Engineer: The site mixes hydrophobic side chains with charged groups and exposed backbone, so a binder has to cover the greasy parts without leaving polar atoms stranded. The target is a DUF3173 domain-containing protein from Bacillota, and the binder is an 87-residue minibinder.

Target sequence: MGTTICKDDLIKIGYKKYQAVNLIREAKAIMVQKGCPYYNNKRLGRVPRDVVESILGVSLSEEAGGASQ

Starting binder: MSKKKLRKRRRRLGKKSARKFFKRVKEEAKEEGVSKKEVIRQNANLFNIIISMLTDADDYHVSKSNIDKFYDKYGDKGIIKLDKKVV

Backbone model:
């Protein structure tokens, strides 16, 4: 898992589809609020991983380490 | 990974996220001089994502107008203990 994350990455970690969709939406909203209007785009499926981790208060790289490889 | 193992992971992550969320709510309420409920209302989207992770009810959400009643019923500790069968 790289520096960005998408819905499918979150589902692989263990989140349900609705949860993953809403997390991506929240991350985009935060990026727009920070002055990055690029993220005001429904077609974008990837957001910065650290933004999602900040939303959740957890490290996703540690959780992804338990995923199939 | 089996559905059972994924649900356990999701619930564990949801509890961790809930604890972090309520810690931030307490700190922000103190800093801003507002109630914890007001901070939760301002962060209603994340609050509902956390509830979804704990209850596994993707389409369930607590409206801003109902957050006070919901929080009075459960509190921080009660919310962290939510399960599908409770909600």
């Amino acid at each position: 898992m790289g520096t960005t994350i998408c819905k499918d990455d979150l589902i692989k970690i263990g989140y349900k589809k609705y949860q993953a969709v809403n997390l991506i939406r929240e991350a985009k909203a935060i990026m727009v609020q920070k002055g990055c209007p690029y993220y005001n785009n429904k077609r974008l499926g990837r957001v910065p991983r650290d933004v999602v981790e900040s939303i959740l208060g957890v490290s996703l790289s540690e959780e992804a380490g338990g995923a199939s490889q | 990974m089996s559905k059972k193992k994924l649900r356990k992971r999701r619930r564990r992550l949801g509890k961790k996220s809930a604890r972090k969320f309520f810690k931030r709510v307490k700190e922000e309420a103190k800093e801003e001089g507002v109630s914890k409920k007001e901070v939760i209302r301002q962060n209603a989207n994340l609050f509902n994502i956390i509830i979804s992770m704990l209850t596994d009810a993707d389409d369930y959400h607590v409206s801003k107008s109902n957050i006070d009643k919901f929080y009075d019923k459960y509190g921080d500790k009660g919310i962290i203990k939510l399960d599908k069968k409770v909600v």

Analyst: Every structure and outcome here is computed, and none is measured. The starting binder meets the target with two helices and a loop. I put "target" before the target's residues, and all others are the binder's. Each trial is compared with the parent sequence, meaning the best design so far.

Engineer: The first mutation is A57S, at a loop alanine with no consistent target contact. What happens?

Analyst: The design is about level by the score, so the parent sequence stays. The serine only grazes target Y18, apparently adding little.

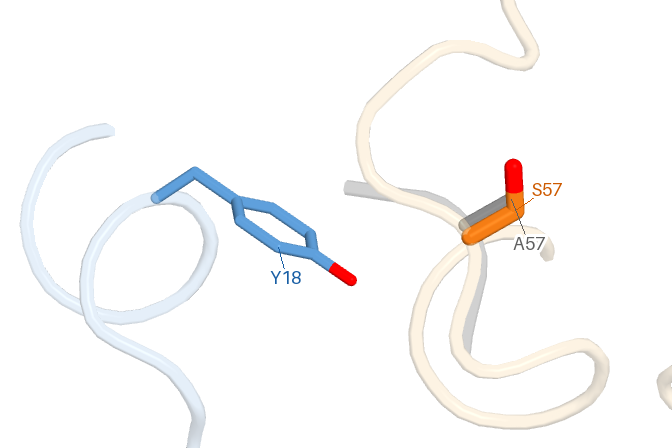
A57S is shown near target Y18, with the old side chain gray, the new one orange and the target blue. Each close-up shows one of several predicted models, with close polar atoms joined by dashes; the description keeps to bonds found in a majority of the models.

Engineer: What about L13I with L46S? L13 in helix 1 rests against target Y15 and E63, and L46 in helix 2 against target I55.

Analyst: The pair is expected to reduce affinity and is dropped. Isoleucine keeps target E63 but loses target Y15, while serine just brushes target E26 and I55. Poorer packing at either position could be responsible.

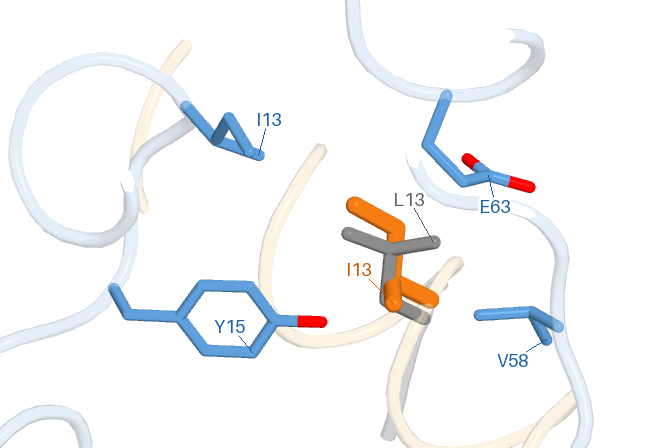
L13I is shown with target I13, Y15, V58 and E63.

Engineer: Next, L46R replaces that leucine on target I55, and D59H changes a loop residue with no stable partner.

Analyst: This design is superior by the score and becomes the parent sequence. R46 lies against target E26 and I30 and forms a salt bridge with the glutamate, while H59 finds no lasting contact. Elsewhere, M53 gains target L23, and D58 loses its salt bridge to target K16. The new charge pair may help, but neither mutation is tested alone.

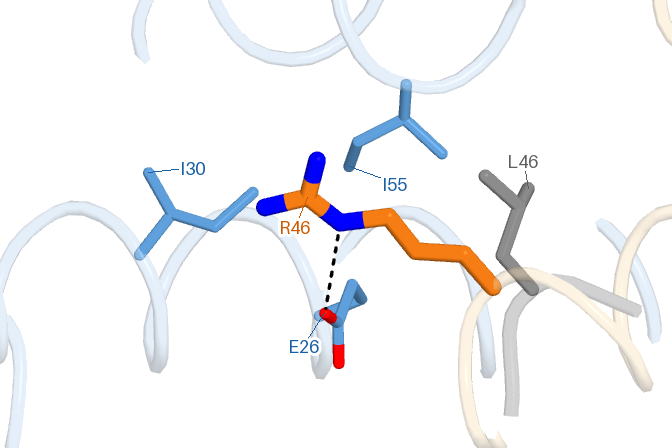
L46R is shown with target E26, I30 and I55.

Engineer: R9 in helix 1 touches target I13 and E63, with a hydrogen bond to the former's backbone and a salt bridge to the latter. How does R9F fare?

Analyst: It is inferior by the score and is not kept. Phenylalanine touches both residues but can make neither polar interaction, which suggests that packing alone is insufficient here.

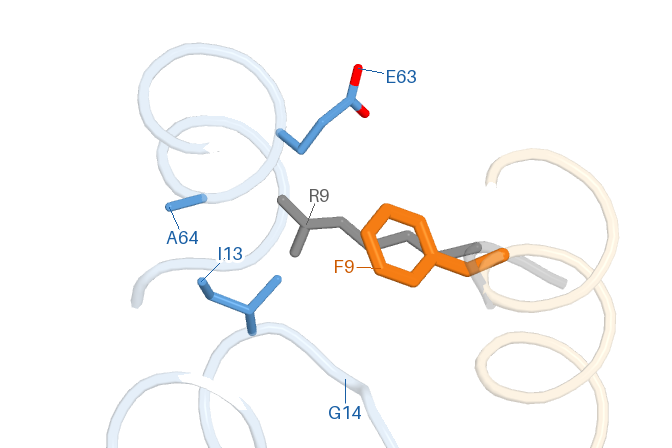
R9F appears beside target I13, G14, E63 and A64.

Engineer: Now take R10Y with N45Y. R10 in helix 1 hydrogen-bonds to the backbone of target G14 and lies along target G14, Y15 and K16. N45 in helix 2 hydrogen-bonds to target E26.

Analyst: The combination is expected to reduce affinity greatly, and the parent sequence stands. The binder cannot be placed reliably on the target, so there are no new contacts to interpret or to assign blame with.

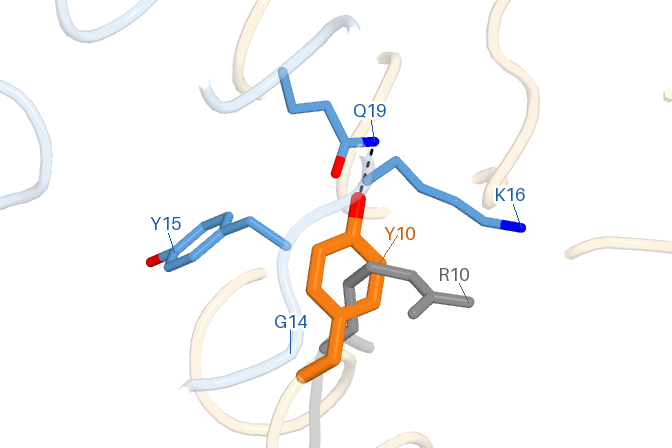
R10Y is drawn with target G14, Y15, K16 and Q19.

Engineer: And S17V with N45P? S17 in helix 1 sits against target L56 and hydrogen-bonds to its backbone, while N45 has its bond to target E26.

Analyst: The result is far inferior by the score and is discarded. Again, no trustworthy bound arrangement emerges. Neither new side chain can donate a hydrogen bond, and proline can disturb a helix, but those are only possible causes.

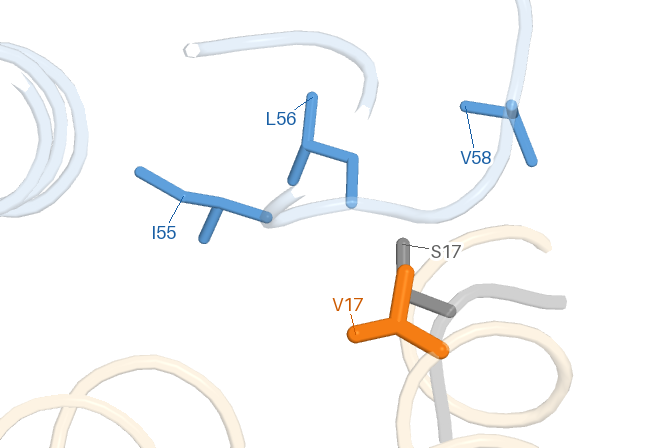
S17V is drawn with target I55, L56 and V58.

Engineer: R10 bonds to the backbone of target G14, but also sits near the positive charge of target K16. What does R10V do?

Analyst: It is expected to reduce affinity, so arginine stays. Valine still touches target G14 and Y15 but lacks the hydrogen bond, and helix 2 loses some packing. The arginine's reach and bonding seem to outweigh any repulsion.

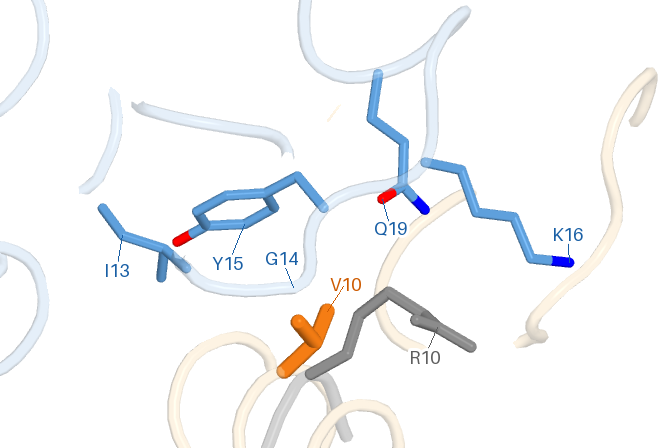
R10V appears with target I13, G14, Y15, K16 and Q19.

Engineer: In the current parent sequence, L13 leans on target Y15. What about L13K?

Analyst: By the score it is inferior, and leucine remains. Lysine gains a salt bridge to target E63 and a hydrogen bond to the backbone of target I13. However, it leaves target Y15, and R10 loses its bond to target G14. The new polar contacts may come at the expense of neighboring ones.

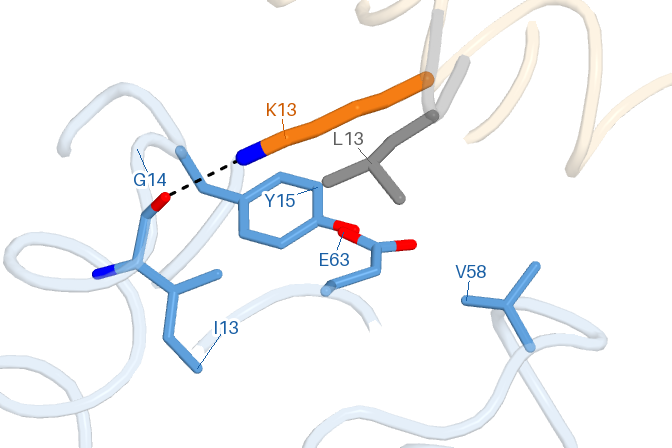
L13K is shown among target I13, G14, Y15, V58 and E63.

Engineer: S17G with N45Q changes the side chains that hydrogen-bond to target L56 and E26, respectively. What is predicted?

Analyst: A large reduction in affinity is expected, and neither is retained. Glycine hardly reaches target L56 and V58, and glutamine touches target E26 without the hydrogen bond. R46 also loses its salt bridge. These polar losses plausibly matter, though the two mutations cannot be separated.

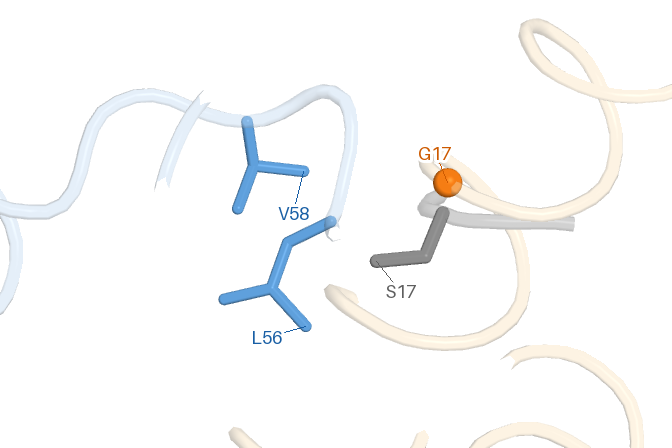
S17G is shown near target L56 and V58.

Engineer: R46 contacts target I30 and pairs its charge with target E26. How does R46T compare?

Analyst: It is superior by the score and gives the new parent sequence. Threonine settles against target I55, and R24 gains a hydrogen bond to that residue's backbone. The salt bridge is evidently dispensable. A compact side chain may let the helices seat better, but touching target I55 cannot be the whole explanation, since the original leucine does that too.

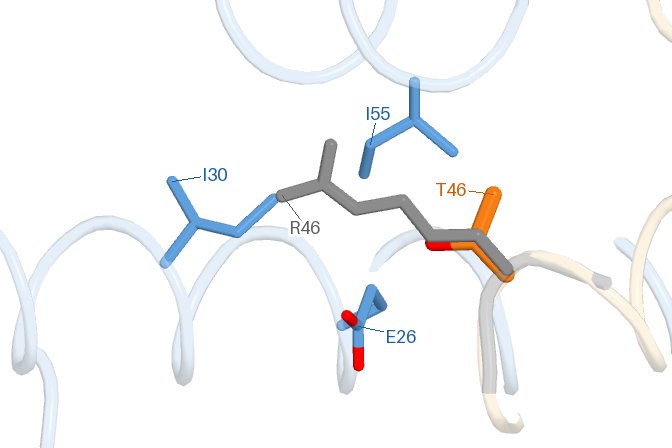
R46T is shown with target E26, I30 and I55.

Engineer: K5E and E27K reverse two charges in helix 1, both at positions without a persistent target contact. What follows?

Analyst: Together they are expected to enhance affinity, and both join the parent sequence. Neither new residue engages the target steadily. S52 gains contact with target Y18, and D56 loses a salt bridge to target K16, which does not clearly explain the gain.

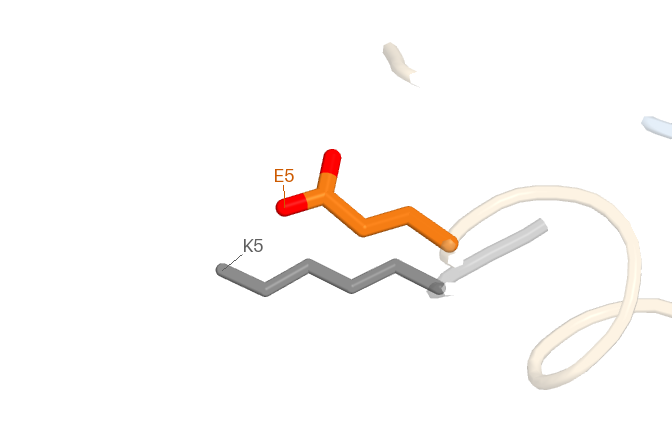
K5E is shown with no target residue close enough to draw.

Engineer: R9 now hydrogen-bonds to the backbones of target I13 and E63, forms a salt bridge with target E63, and touches target A67. What about R9S?

Analyst: That trial is inferior by the score and is set aside. Serine holds no steady contact, probably because it is too short. The binder's K16 picks up a salt bridge to target E63, apparently without making up the loss.

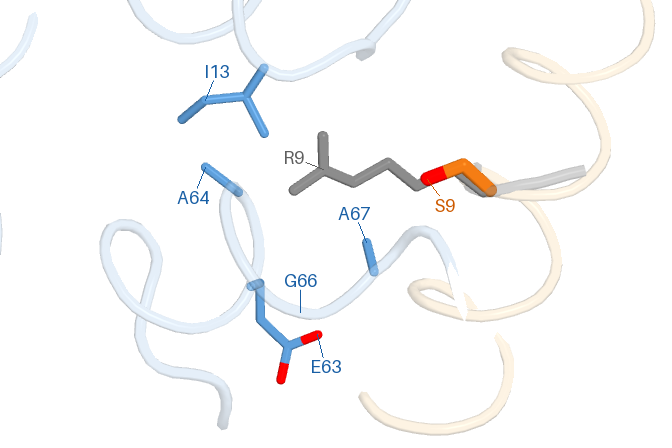
R9S appears with target I13, E63, A64, G66 and A67.

Engineer: And R9Q, replacing the same arginine between target I13 and E63?

Analyst: It is also expected to reduce affinity, so R9 remains. Glutamine preserves the hydrogen bond to target I13 but loses target E63. All three replacements point toward a need for both length and positive charge.

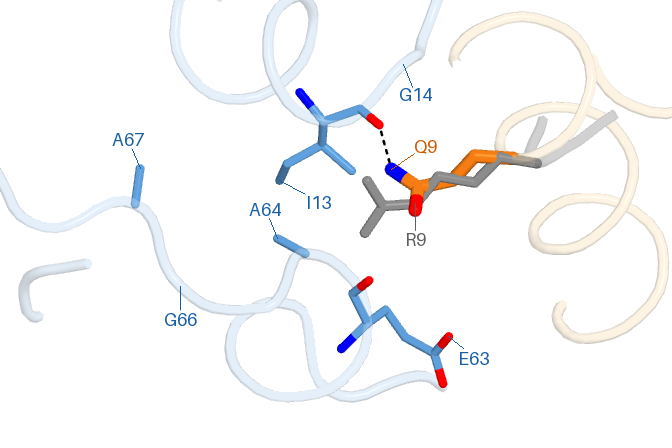
R9Q appears with target I13, G14, E63, A64, G66 and A67.

Engineer: Consider R10W with M53L. R10 runs along target G14, Y15 and K16, while M53 in helix 2 nestles against target Y15, L23 and L56.

Analyst: By the score this is far inferior, and the parent sequence is unchanged. Tryptophan touches target I13, G14 and Y15 without the backbone hydrogen bond. Leucine contacts target Y15 and Q19 but misses both target leucines, and R9 loses its salt bridge. Either mutation could be unsettling the interface.

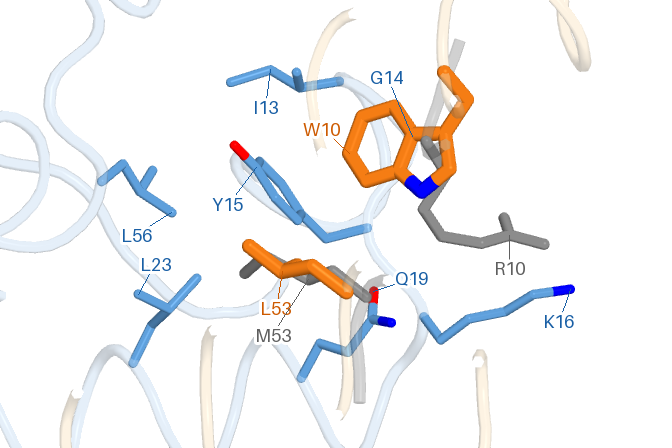
R10W and M53L are shown with target I13, G14, Y15, K16, Q19, L23 and L56.

Engineer: D58 in the loop rests on target Y18. What does D58S do?

Analyst: Predicted affinity is essentially unchanged, and the mutation is not adopted. Serine also rests on target Y18, so this contact does not seem to need a negative charge.

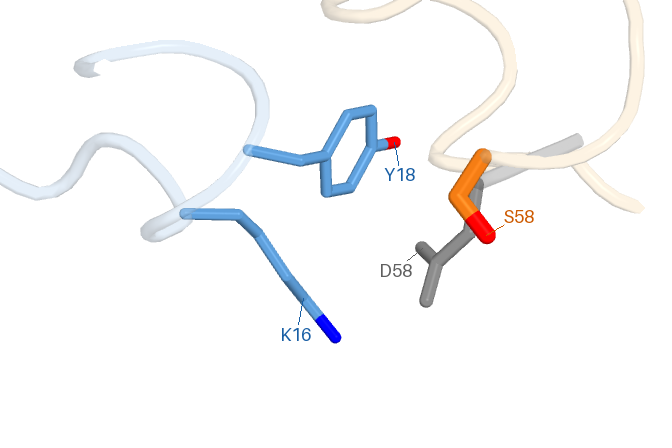
D58S is drawn beside target K16 and Y18.

Engineer: What about L13I with H59G? L13 now touches target E63, and H59 has no regular partner on the target.

Analyst: The pair is expected to reduce affinity sharply and is dropped. Isoleucine still touches target E63, and glycine has no stable contact. Elsewhere, R9 loses its salt bridge, R24 its bond to target S54, and M53 its contact with target L23. Branching near the helix backbone or a looser loop might shift the fit, but this trial cannot say which.

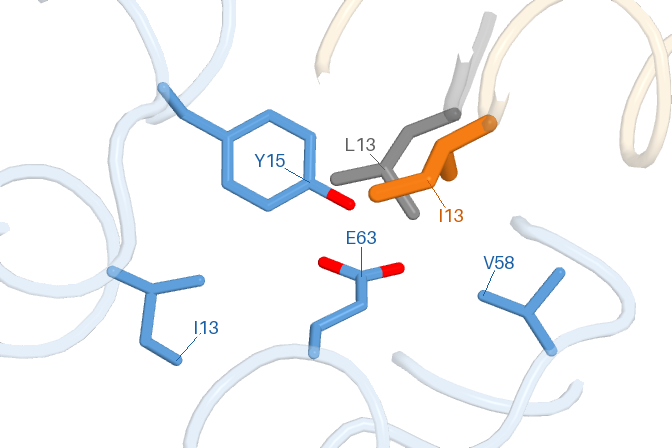
L13I is drawn with target I13, Y15, V58 and E63.

Engineer: S17I with T46L replaces the serine bonded to the backbone of target L56 and the threonine against target I55. How does it fare?

Analyst: It is markedly inferior by the score, so neither carries forward. The new residues touch target L56 and I55, respectively, but the serine's hydrogen bond is gone, and M53 loses target L23 and L56. Added bulk at either position may push the helices off this patch.

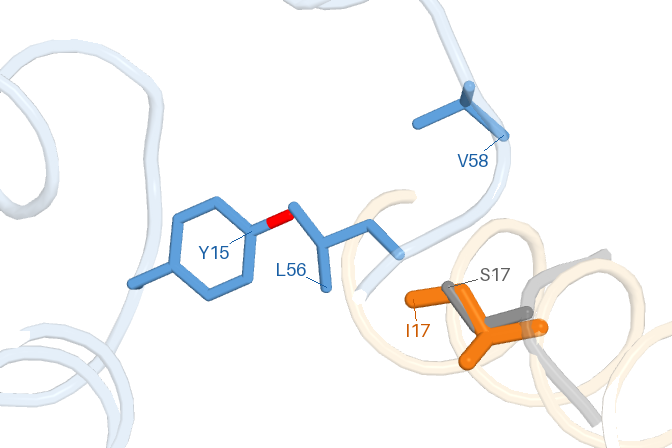
S17I is shown with target Y15, L56 and V58.

Engineer: Which design is best overall?

Analyst: It is the one carrying K5E, E27K, L46T and D59H, with position 46 reached by way of arginine. It is far superior to the start by the score, and its interface is predicted with confidence.

Final binder: MSKKELRKRRRRLGKKSARKFFKRVKKEAKEEGVSKKEVIRQNANTFNIIISMLTDADHYHVSKSNIDKFYDKYGDKGIIKLDKKVV

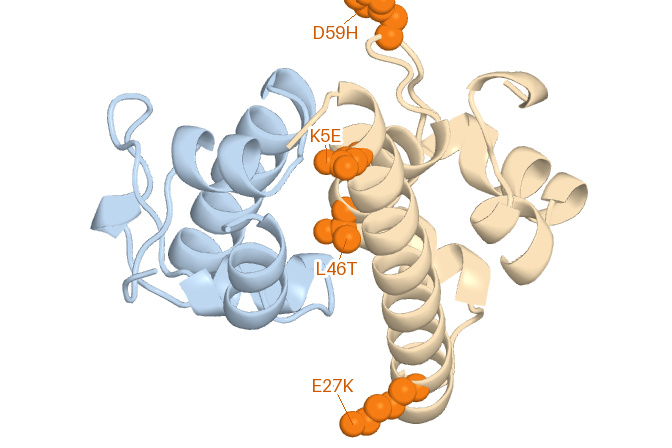
The final complex shows the target in pale blue and the binder in pale orange, with side chains that differ from the start as orange spheres.

Engineer: What does this target want from a binder?

Analyst: On helix 1, the predictions favor side chains that donate hydrogen bonds to the target's backbone. The clearest cases are R9, spanning target I13 and E63, and R10, reaching target G14. Leucine is preferred at 13. A small, polar serine at 17 appears to suit target L56, though that evidence comes from paired mutations.

On helix 2, they favor a compact threonine at 46 against target I55. Paired trials also support keeping asparagine at 45 for target E26 and a flexible methionine at 53 for target Y15, L23 and L56. Loop positions 57 and 58 tolerate serine, and the charge reversals at 5 and 27 are favored together for unclear reasons.

The predictions argue against replacing the arginines at 9 and 10, burdening the 17 and 45 pair with side chains that lose their hydrogen bonds, or adding a salt bridge at the cost of the surrounding fit.